The nanobody covered a surface of helices and loops on a TrmB N-terminal domain-containing transcription regulator, where a cluster of tryptophans adjoined a tyrosine and a basic loop.

Target: MSPVIPPSLIEAARSGDVRGANLAVYIELHEWLDAEEYRTVTAWWIADRLKMSARRVYQALDKLHGCGYLAEGKKLGKARTFRLTAPRSRAVQVLECNGLHIS

Starting nanobody: QVQLVESGGGLVQPGGSLRLSCAASGSTDSIFSMGWYRQAPGEQRESVASMDIGGIAMYADSVKGRFTISRDNAKNTVALQMNSLKPEDTAVYYCHAYDGDEYGDNHYWGQGTQVTVSS

Here is the predicted structure of the unmutated complex.
Amino acid sequence: MSPVIPPSLIEAARSGDVRGANLAVYIELHEWLDAEEYRTVTAWWIADRLKMSARRVYQALDKLHGCGYLAEGKKLGKARTFRLTAPRSRAVQVLECNGLHIS
Amino acid sequence: QVQLVESGGGLVQPGGSLRLSCAASGSTDSIFSMGWYRQAPGEQRESVASMDIGGIAMYADSVKGRFTISRDNAKNTVALQMNSLKPEDTAVYYCHAYDGDEYGDNHYWGQGTQVTVSS
């Protein structure tokens, strides 16, 4: 059973704090990343599956990292590495993402 | 700048196996991933499998559990072991290499090798 998408990310996408394309990228990453080891991300594969450019996928990685849904590790050559983060409260995630107030 | 040469295609019966190979030459030190696409007549080209420099393998849902991608970085080769082949796997298989990043991307393609699964 695959891990559940963080409710705070779903709410951030619903509220516009995170664009839906970023959520789609997170869903793809969720299939092979975990919260324990940093792994390379195959951006062109995700781009092909989602019918977007590799550049847009890299932008999604930056946003998800900035919002605290991914942690970035050391590069392997030119390749960036990431892992999932542990679940955090919805309020913390939204504040980190765009500073929007959550009740 | 990167040349890709495939081999290993052919005709097999359903349930059979084939192993595709692809060798990259030229400016290969910037290649991020190598893999395989396929295209059946009248259909769009679709991704089948890929392996990046970190060893992360990706598979299309339709081939998971039947196909295994492997990569030899020292020889700049990628192979696709195709088991339990079905008529639906009939297509031209193209080796693919990718050397892009946030600032640009390059895709390289082989000439293709025919795989036919028919009784």
């Amino acid at each position: 059973m695959s891990p559940v998408i963080p409710p705070s990310l779903i709410e951030a996408a619903r509220s516009g704090d995170v664009r839906g394309a970023n959520l789609a990228v997170y869903i793809e990453l969720h299939e092979w990343l975990d919260a324990e080891e940093y792994r390379t991300v195959t951006a062109w594969w995700i781009a092909d599956r989602l019918k977007m450019s590799a550049r847009r996928v890299y932008q999604a990685l930056d946003k998800l990292h900035g919002c605290g849904y991914l942690a970035e590790g050391k590069k392997l050559g030119k390749a960036r590495t990431f892992r999932l983060t542990a679940p955090r409260s919805r309020a913390v995630q939204v504040l980190e993402c765009n500073g929007l107030h959550i009740s | 700048q990167v040349q890709l040469v495939e081999s290993g295609g052919g005709l097999v019966q359903p349930g059979g196996s084939l192993r595709l190979s692809c060798a990259a030459s030229g400016s290969t030190d910037s290649i991020f991933s190598m893999g395989w696409y396929r295209q059946a007549p009248g259909e769009q080209r679709e991704s089948v499998a890929s392996m990046d420099i970190g060893g992360i393998a990706m598979y299309a849902d339709s081939v998971k559990g039947r196909f295994t991608i492997s990569r030899d970085n020292a020889k700049n080769t990628v192979a696709l072991q195709m088991n339990s082949l079905k008529p639906e796997d009939t297509a031209v298989y193209y080796c693919h290499a990718y050397d892009g990043d946030e600032y640009g991307d390059n895709h390289y393609w082989g000439q293709g090798t025919q795989v036919t699964v028919s009784s």

All structures and binding changes came from computational prediction, not measurement. Numbering is sequential along each chain, and residues belong to the nanobody unless assigned to the target.

Initially, framework Y37 and CDR3 H96 and Y98 lay against target W44, while CDR2 I56 and M58 covered target W32. D52 hydrogen-bonded to target T40 and T42, and E102 formed a salt bridge with target R80. Each mutant was made from and compared with the parent, the best design up to that point.

The CDR3 substitutions D99E and G100S weakened the modelled interaction. D99 had only grazed target K78, and G100 target Y58, and the mutant could not be placed reliably. Such marginal contacts explained little, although the loop may have needed glycine's flexibility.

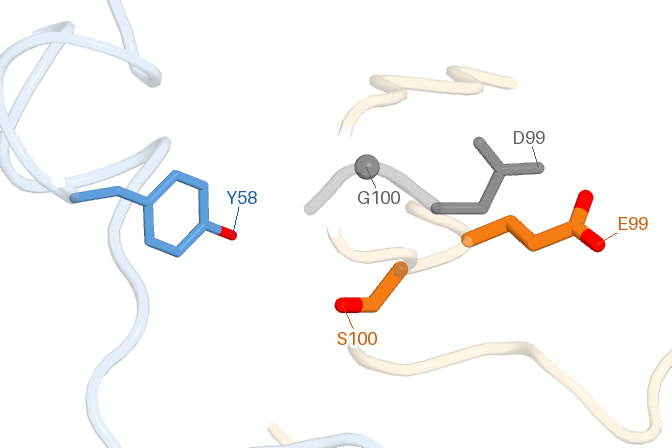
G100S and D99E near target Y58, with old side chains in gray, new ones in orange and target residues in blue. Here and below, any dashes link polar atoms that lie close in one sampled model; a bond that most other predictions lack is treated as absent in the text.

S33F in CDR1 with Y103V in CDR3 was predicted to be severely damaging. S33 had hydrogen-bonded to target W44, whereas Y103 had hardly reached target R55. No dependable complex emerged. Phenylalanine lacks serine's hydroxyl and might have crowded the tryptophan, but its effect was not isolated.

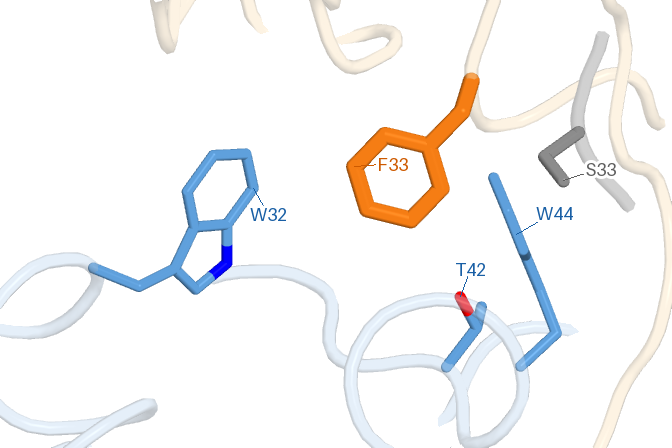
S33F with target W32, T42 and W44.

The calculation strongly disfavored Y59H in CDR2 with Y98L in CDR3. Y59 had skimmed target W45, while Y98 had rested on target W44. The mutant's placement was uncertain, but leucine may have been a poor replacement for a flat ring against tryptophan.

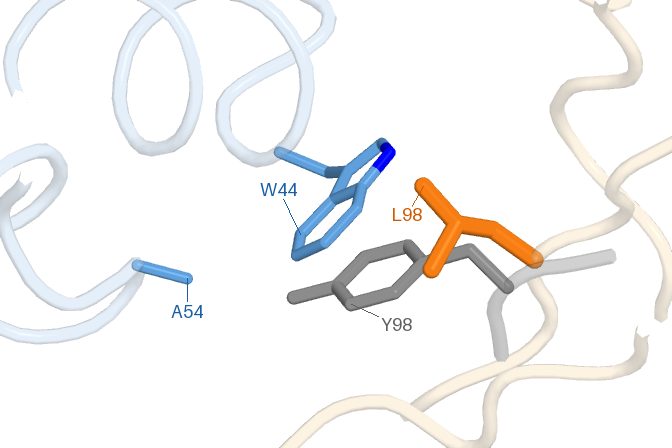
Y98L with target W44 and A54.

M58P in CDR2 with D105E in CDR3 was predicted to be advantageous, and this mutant became the parent. Proline retained methionine's packing against target W32 and W45, position 105 still just brushed target A54, and Y37 stopped packing against target D48. These contacts did not explain the gain, though proline may have stiffened the backbone while still offering a nonpolar face.

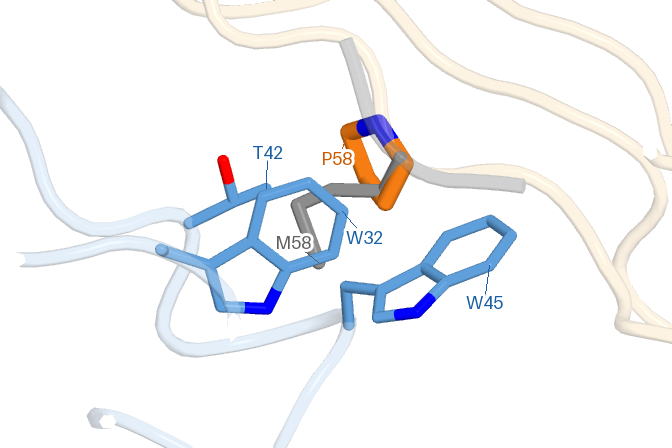
M58P with target W32, T42 and W45.

Combining I56N in CDR2 with D101Y and E102Q in CDR3 was expected to reduce affinity. Position 56 exchanged packing against target W32 and R39 for a hydrogen bond to the backbone of target T40. Y101 gained packing against target K78 and A79, and its backbone bonded to target Y58, but Q102 lost the salt bridge to target R80. The losses apparently outweighed the gains.

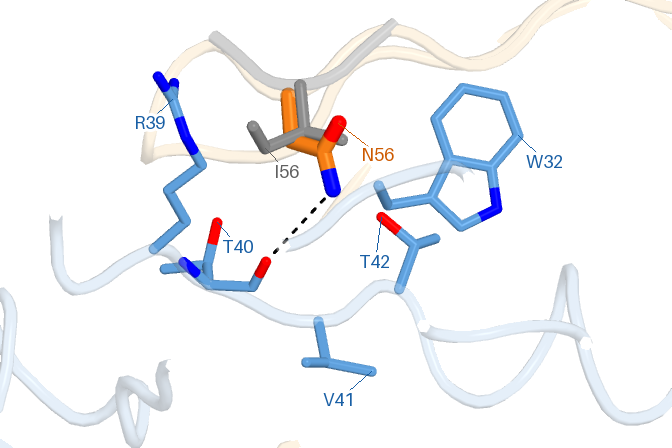
I56N with target W32, R39 and T40.

With Y98F and E102Q, both in CDR3, the modelled interaction grew stronger, and the pair was carried forward. F98 stayed against target W44 and also met target A54, a small nonpolar residue plausibly suited to a ring without a hydroxyl. Q102 remained against target Y58 without the salt bridge, suggesting that the charge was dispensable. Around target W44, Y37 traded packing for a hydrogen bond, while S33 and S50 lost their contacts.

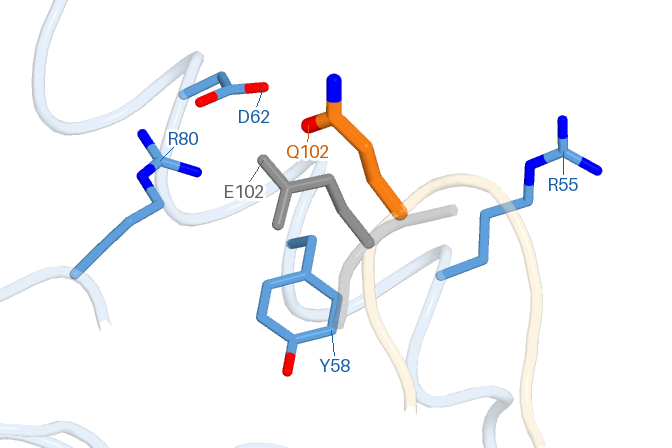
E102Q with target R55, Y58, D62 and R80.

S30F in CDR1 with Q102S and Y103D in CDR3 had a strongly negative predicted effect. F30 lay against target G77 and K78, replacing a backbone hydrogen bond to the latter. Neither new CDR3 residue kept a steady contact, and serine was probably too short to reach target Y58 as glutamine had.

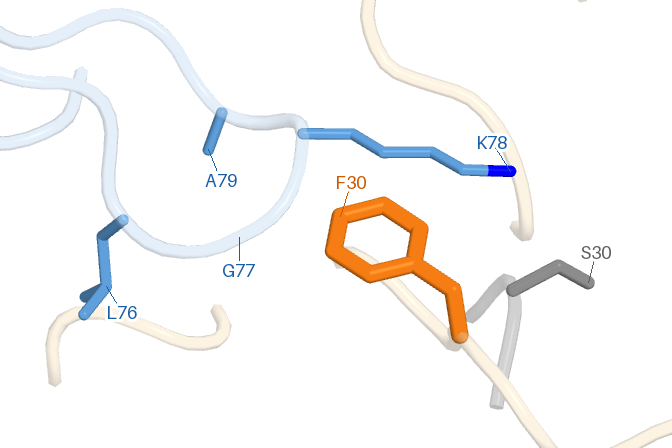
S30F near target G77 and K78, with the old binder superimposed on the new pose.

I56N and D101Y, introduced together into this parent, were expected to reduce affinity sharply. N56 hydrogen-bonded to target R39 and T40 but gave up isoleucine's packing against target W32, R39 and T42. Y101 again reached target K78 and A79, while Y37 lost its hydrogen bonds to target W44 and D48. New polar bonds seemed poor compensation for lost nonpolar coverage.

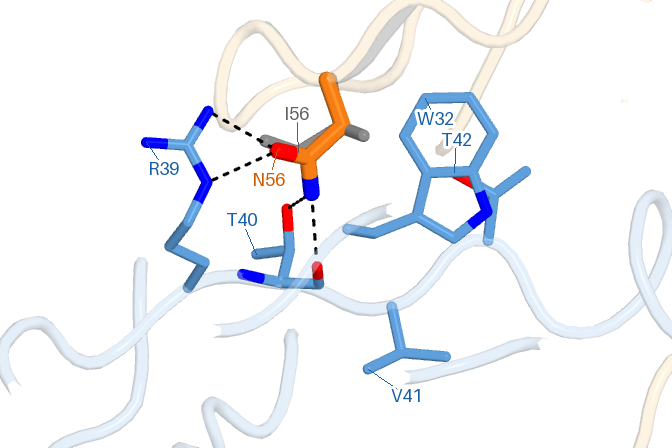
I56N with target W32, R39, T40 and T42.

Pairing I56N with N106Y in CDR3 made the modelled interaction much weaker. N56 again swapped its packing for a bond to the backbone of target T40. Position 106 had no consistent target contact before or after, so suspicion fell on I56N, now common to three disfavored mutants.

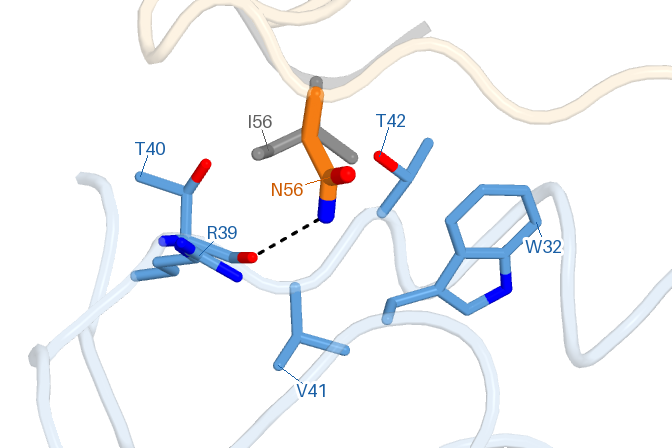
I56N beside target W32 and the target loop from R39 to T42.

The predicted effect of D99R and E105P in CDR3 was strongly negative. In the parent, D99 formed a salt bridge with target K78, and E105 lay against target A54 and hydrogen-bonded to its backbone. The mutant had no reliable binding geometry. Arginine may have repelled the lysine, and proline may have distorted the loop.

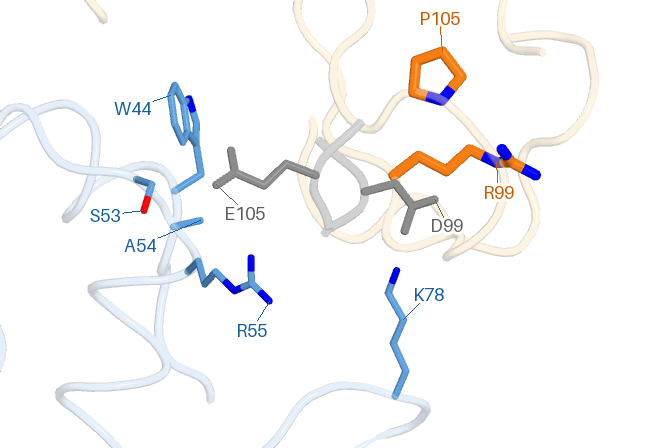
E105P and D99R near target A54 and K78, with the mutant superimposed on the parent's pose.

S50H in CDR2 with D99E and E105Y was heavily disfavored by the calculation. The replaced residues had contacted target W45, K78 and A54, respectively, and no trustworthy arrangement was found for the mutant. Since E99 preserved the charge, added bulk at any of these sites, or loss of the E105 hydrogen bond, was a possible cause.

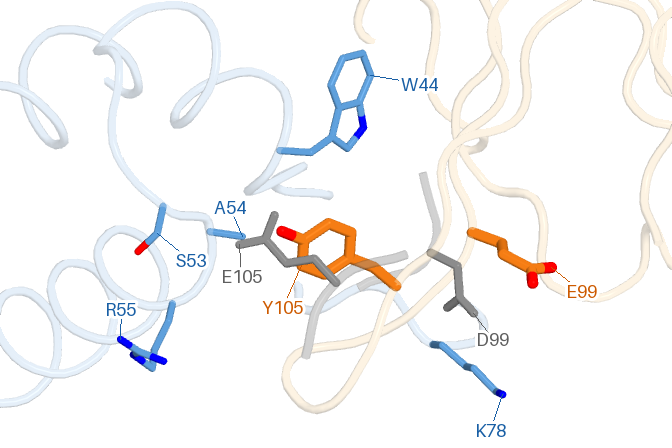
E105Y and D99E with target W44, A54 and K78.

Together, S50E, I56V and E105D were predicted to be highly damaging. The complex was too uncertain to assign new contacts. Glutamate would have put a charge beside target W45, while the shorter valine and aspartate might have fallen short of target W32 and A54, respectively.

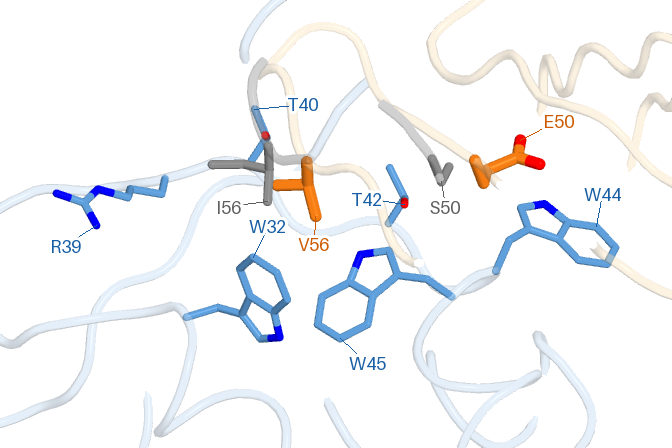
I56V and S50E with target W32, R39, W44 and W45.

S30G and F32N in CDR1, combined with D101Y, were expected to enhance affinity, and all three entered the parent. G30 lost the backbone bond to target K78, and position 32 left target A79 to hydrogen-bond with target Y58. Y101 covered target K78 and A79, where aspartate had only grazed target Y58, and Q102 gained a hydrogen bond to target D62. The smaller N32 may have made room for the tyrosine, although no mutant separated their contributions.

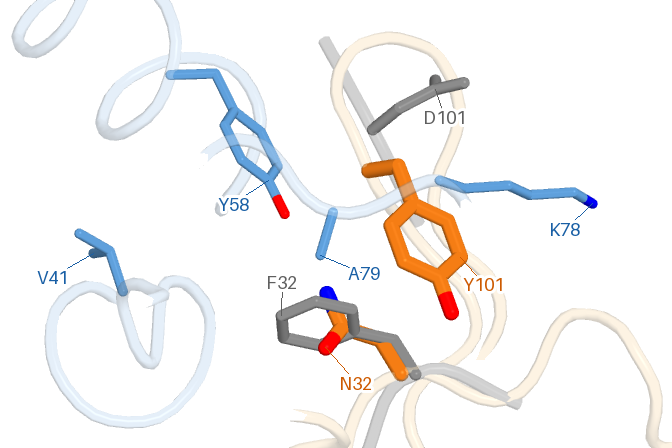
F32N and D101Y with target Y58, K78 and A79.

Q102R and H107R in CDR3 greatly weakened the modelled interaction. Q102 had rested on target Y58 and hydrogen-bonded to target D62 and R80, while H107 had touched target W44. The mutant could not be positioned with confidence. The long, positive side chains may have fitted poorly, particularly beside target R80.

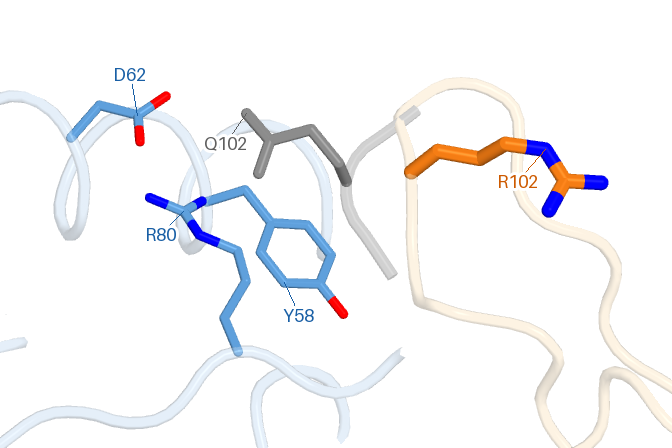
Q102R with target Y58, D62 and R80.

The calculation disfavored F98Y with Y101N in CDR3. Y98 kept target W44, exchanged target A54 for target T42, and hydrogen-bonded to target Y58, which lost its bond to N32. N101 gave up the packing against target K78 and A79. That loss may have mattered most, and a new salt bridge from D61 to target R49 evidently did not compensate.

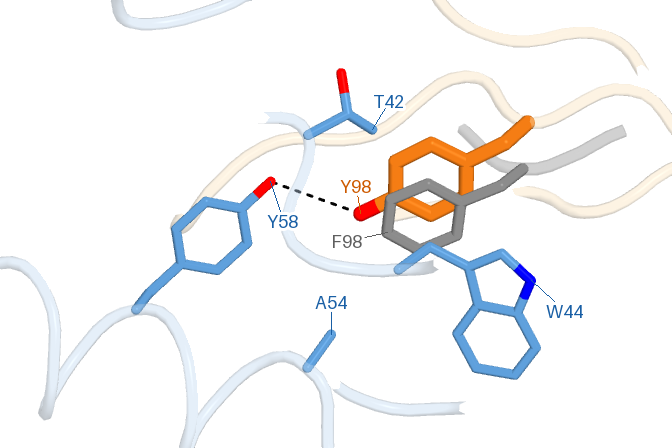
F98Y with target T42, W44, A54 and Y58.

S50D and G54R in CDR2, together with F98L, were expected to reduce affinity greatly, and no credible complex was obtained. Aspartate would have brought charge to target W45, arginine added bulk where glycine had skimmed target T40 and L76, and leucine removed the ring facing target W44. Any of these could have been responsible.

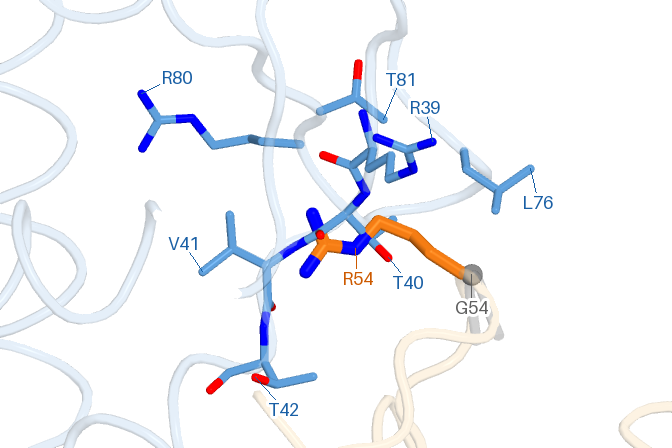
G54R near target T40, L76 and R80, with the mutant superimposed on the parent's pose.

The best design overall carried S30G, F32N, M58P, Y98F, D101Y, E102Q and D105E. Its interface was confidently modelled, and its predicted interaction was far stronger than that of the starting nanobody.

Final nanobody: QVQLVESGGGLVQPGGSLRLSCAASGSTDGINSMGWYRQAPGEQRESVASMDIGGIAPYADSVKGRFTISRDNAKNTVALQMNSLKPEDTAVYYCHAFDGYQYGENHYWGQGTQVTVSS

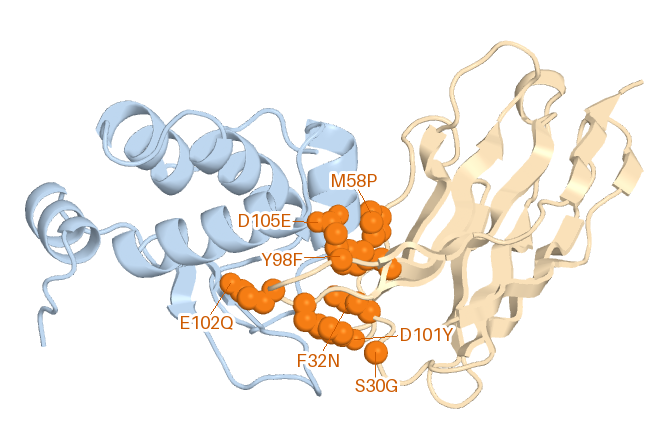
The final complex, with the target in pale blue, the binder in pale orange and side chains differing from the start as orange spheres.

The predictions favored a binder that covered the target's tryptophans with nonpolar surfaces: isoleucine at 56 against target W32, proline at 58 against target W32 and W45, and an aromatic ring at 98, phenylalanine in the best design, joining H96 and H107 against target W44. They also favored tyrosine at 101 over target K78 and A79 when accompanied by G30 and N32. Hydrogen bonds from Y37, D52, Q102 and E105 completed the interface.

Disfavored mutants carried asparagine or valine at 56, leucine at 98, larger or charged residues at 33, 50 or 54, serine or arginine at 102, or replacements of D99 or E105. Because every mutant combined substitutions, these preferences remained inferences, with the most consistent support for keeping 56 hydrophobic, 98 aromatic and 50 small and neutral.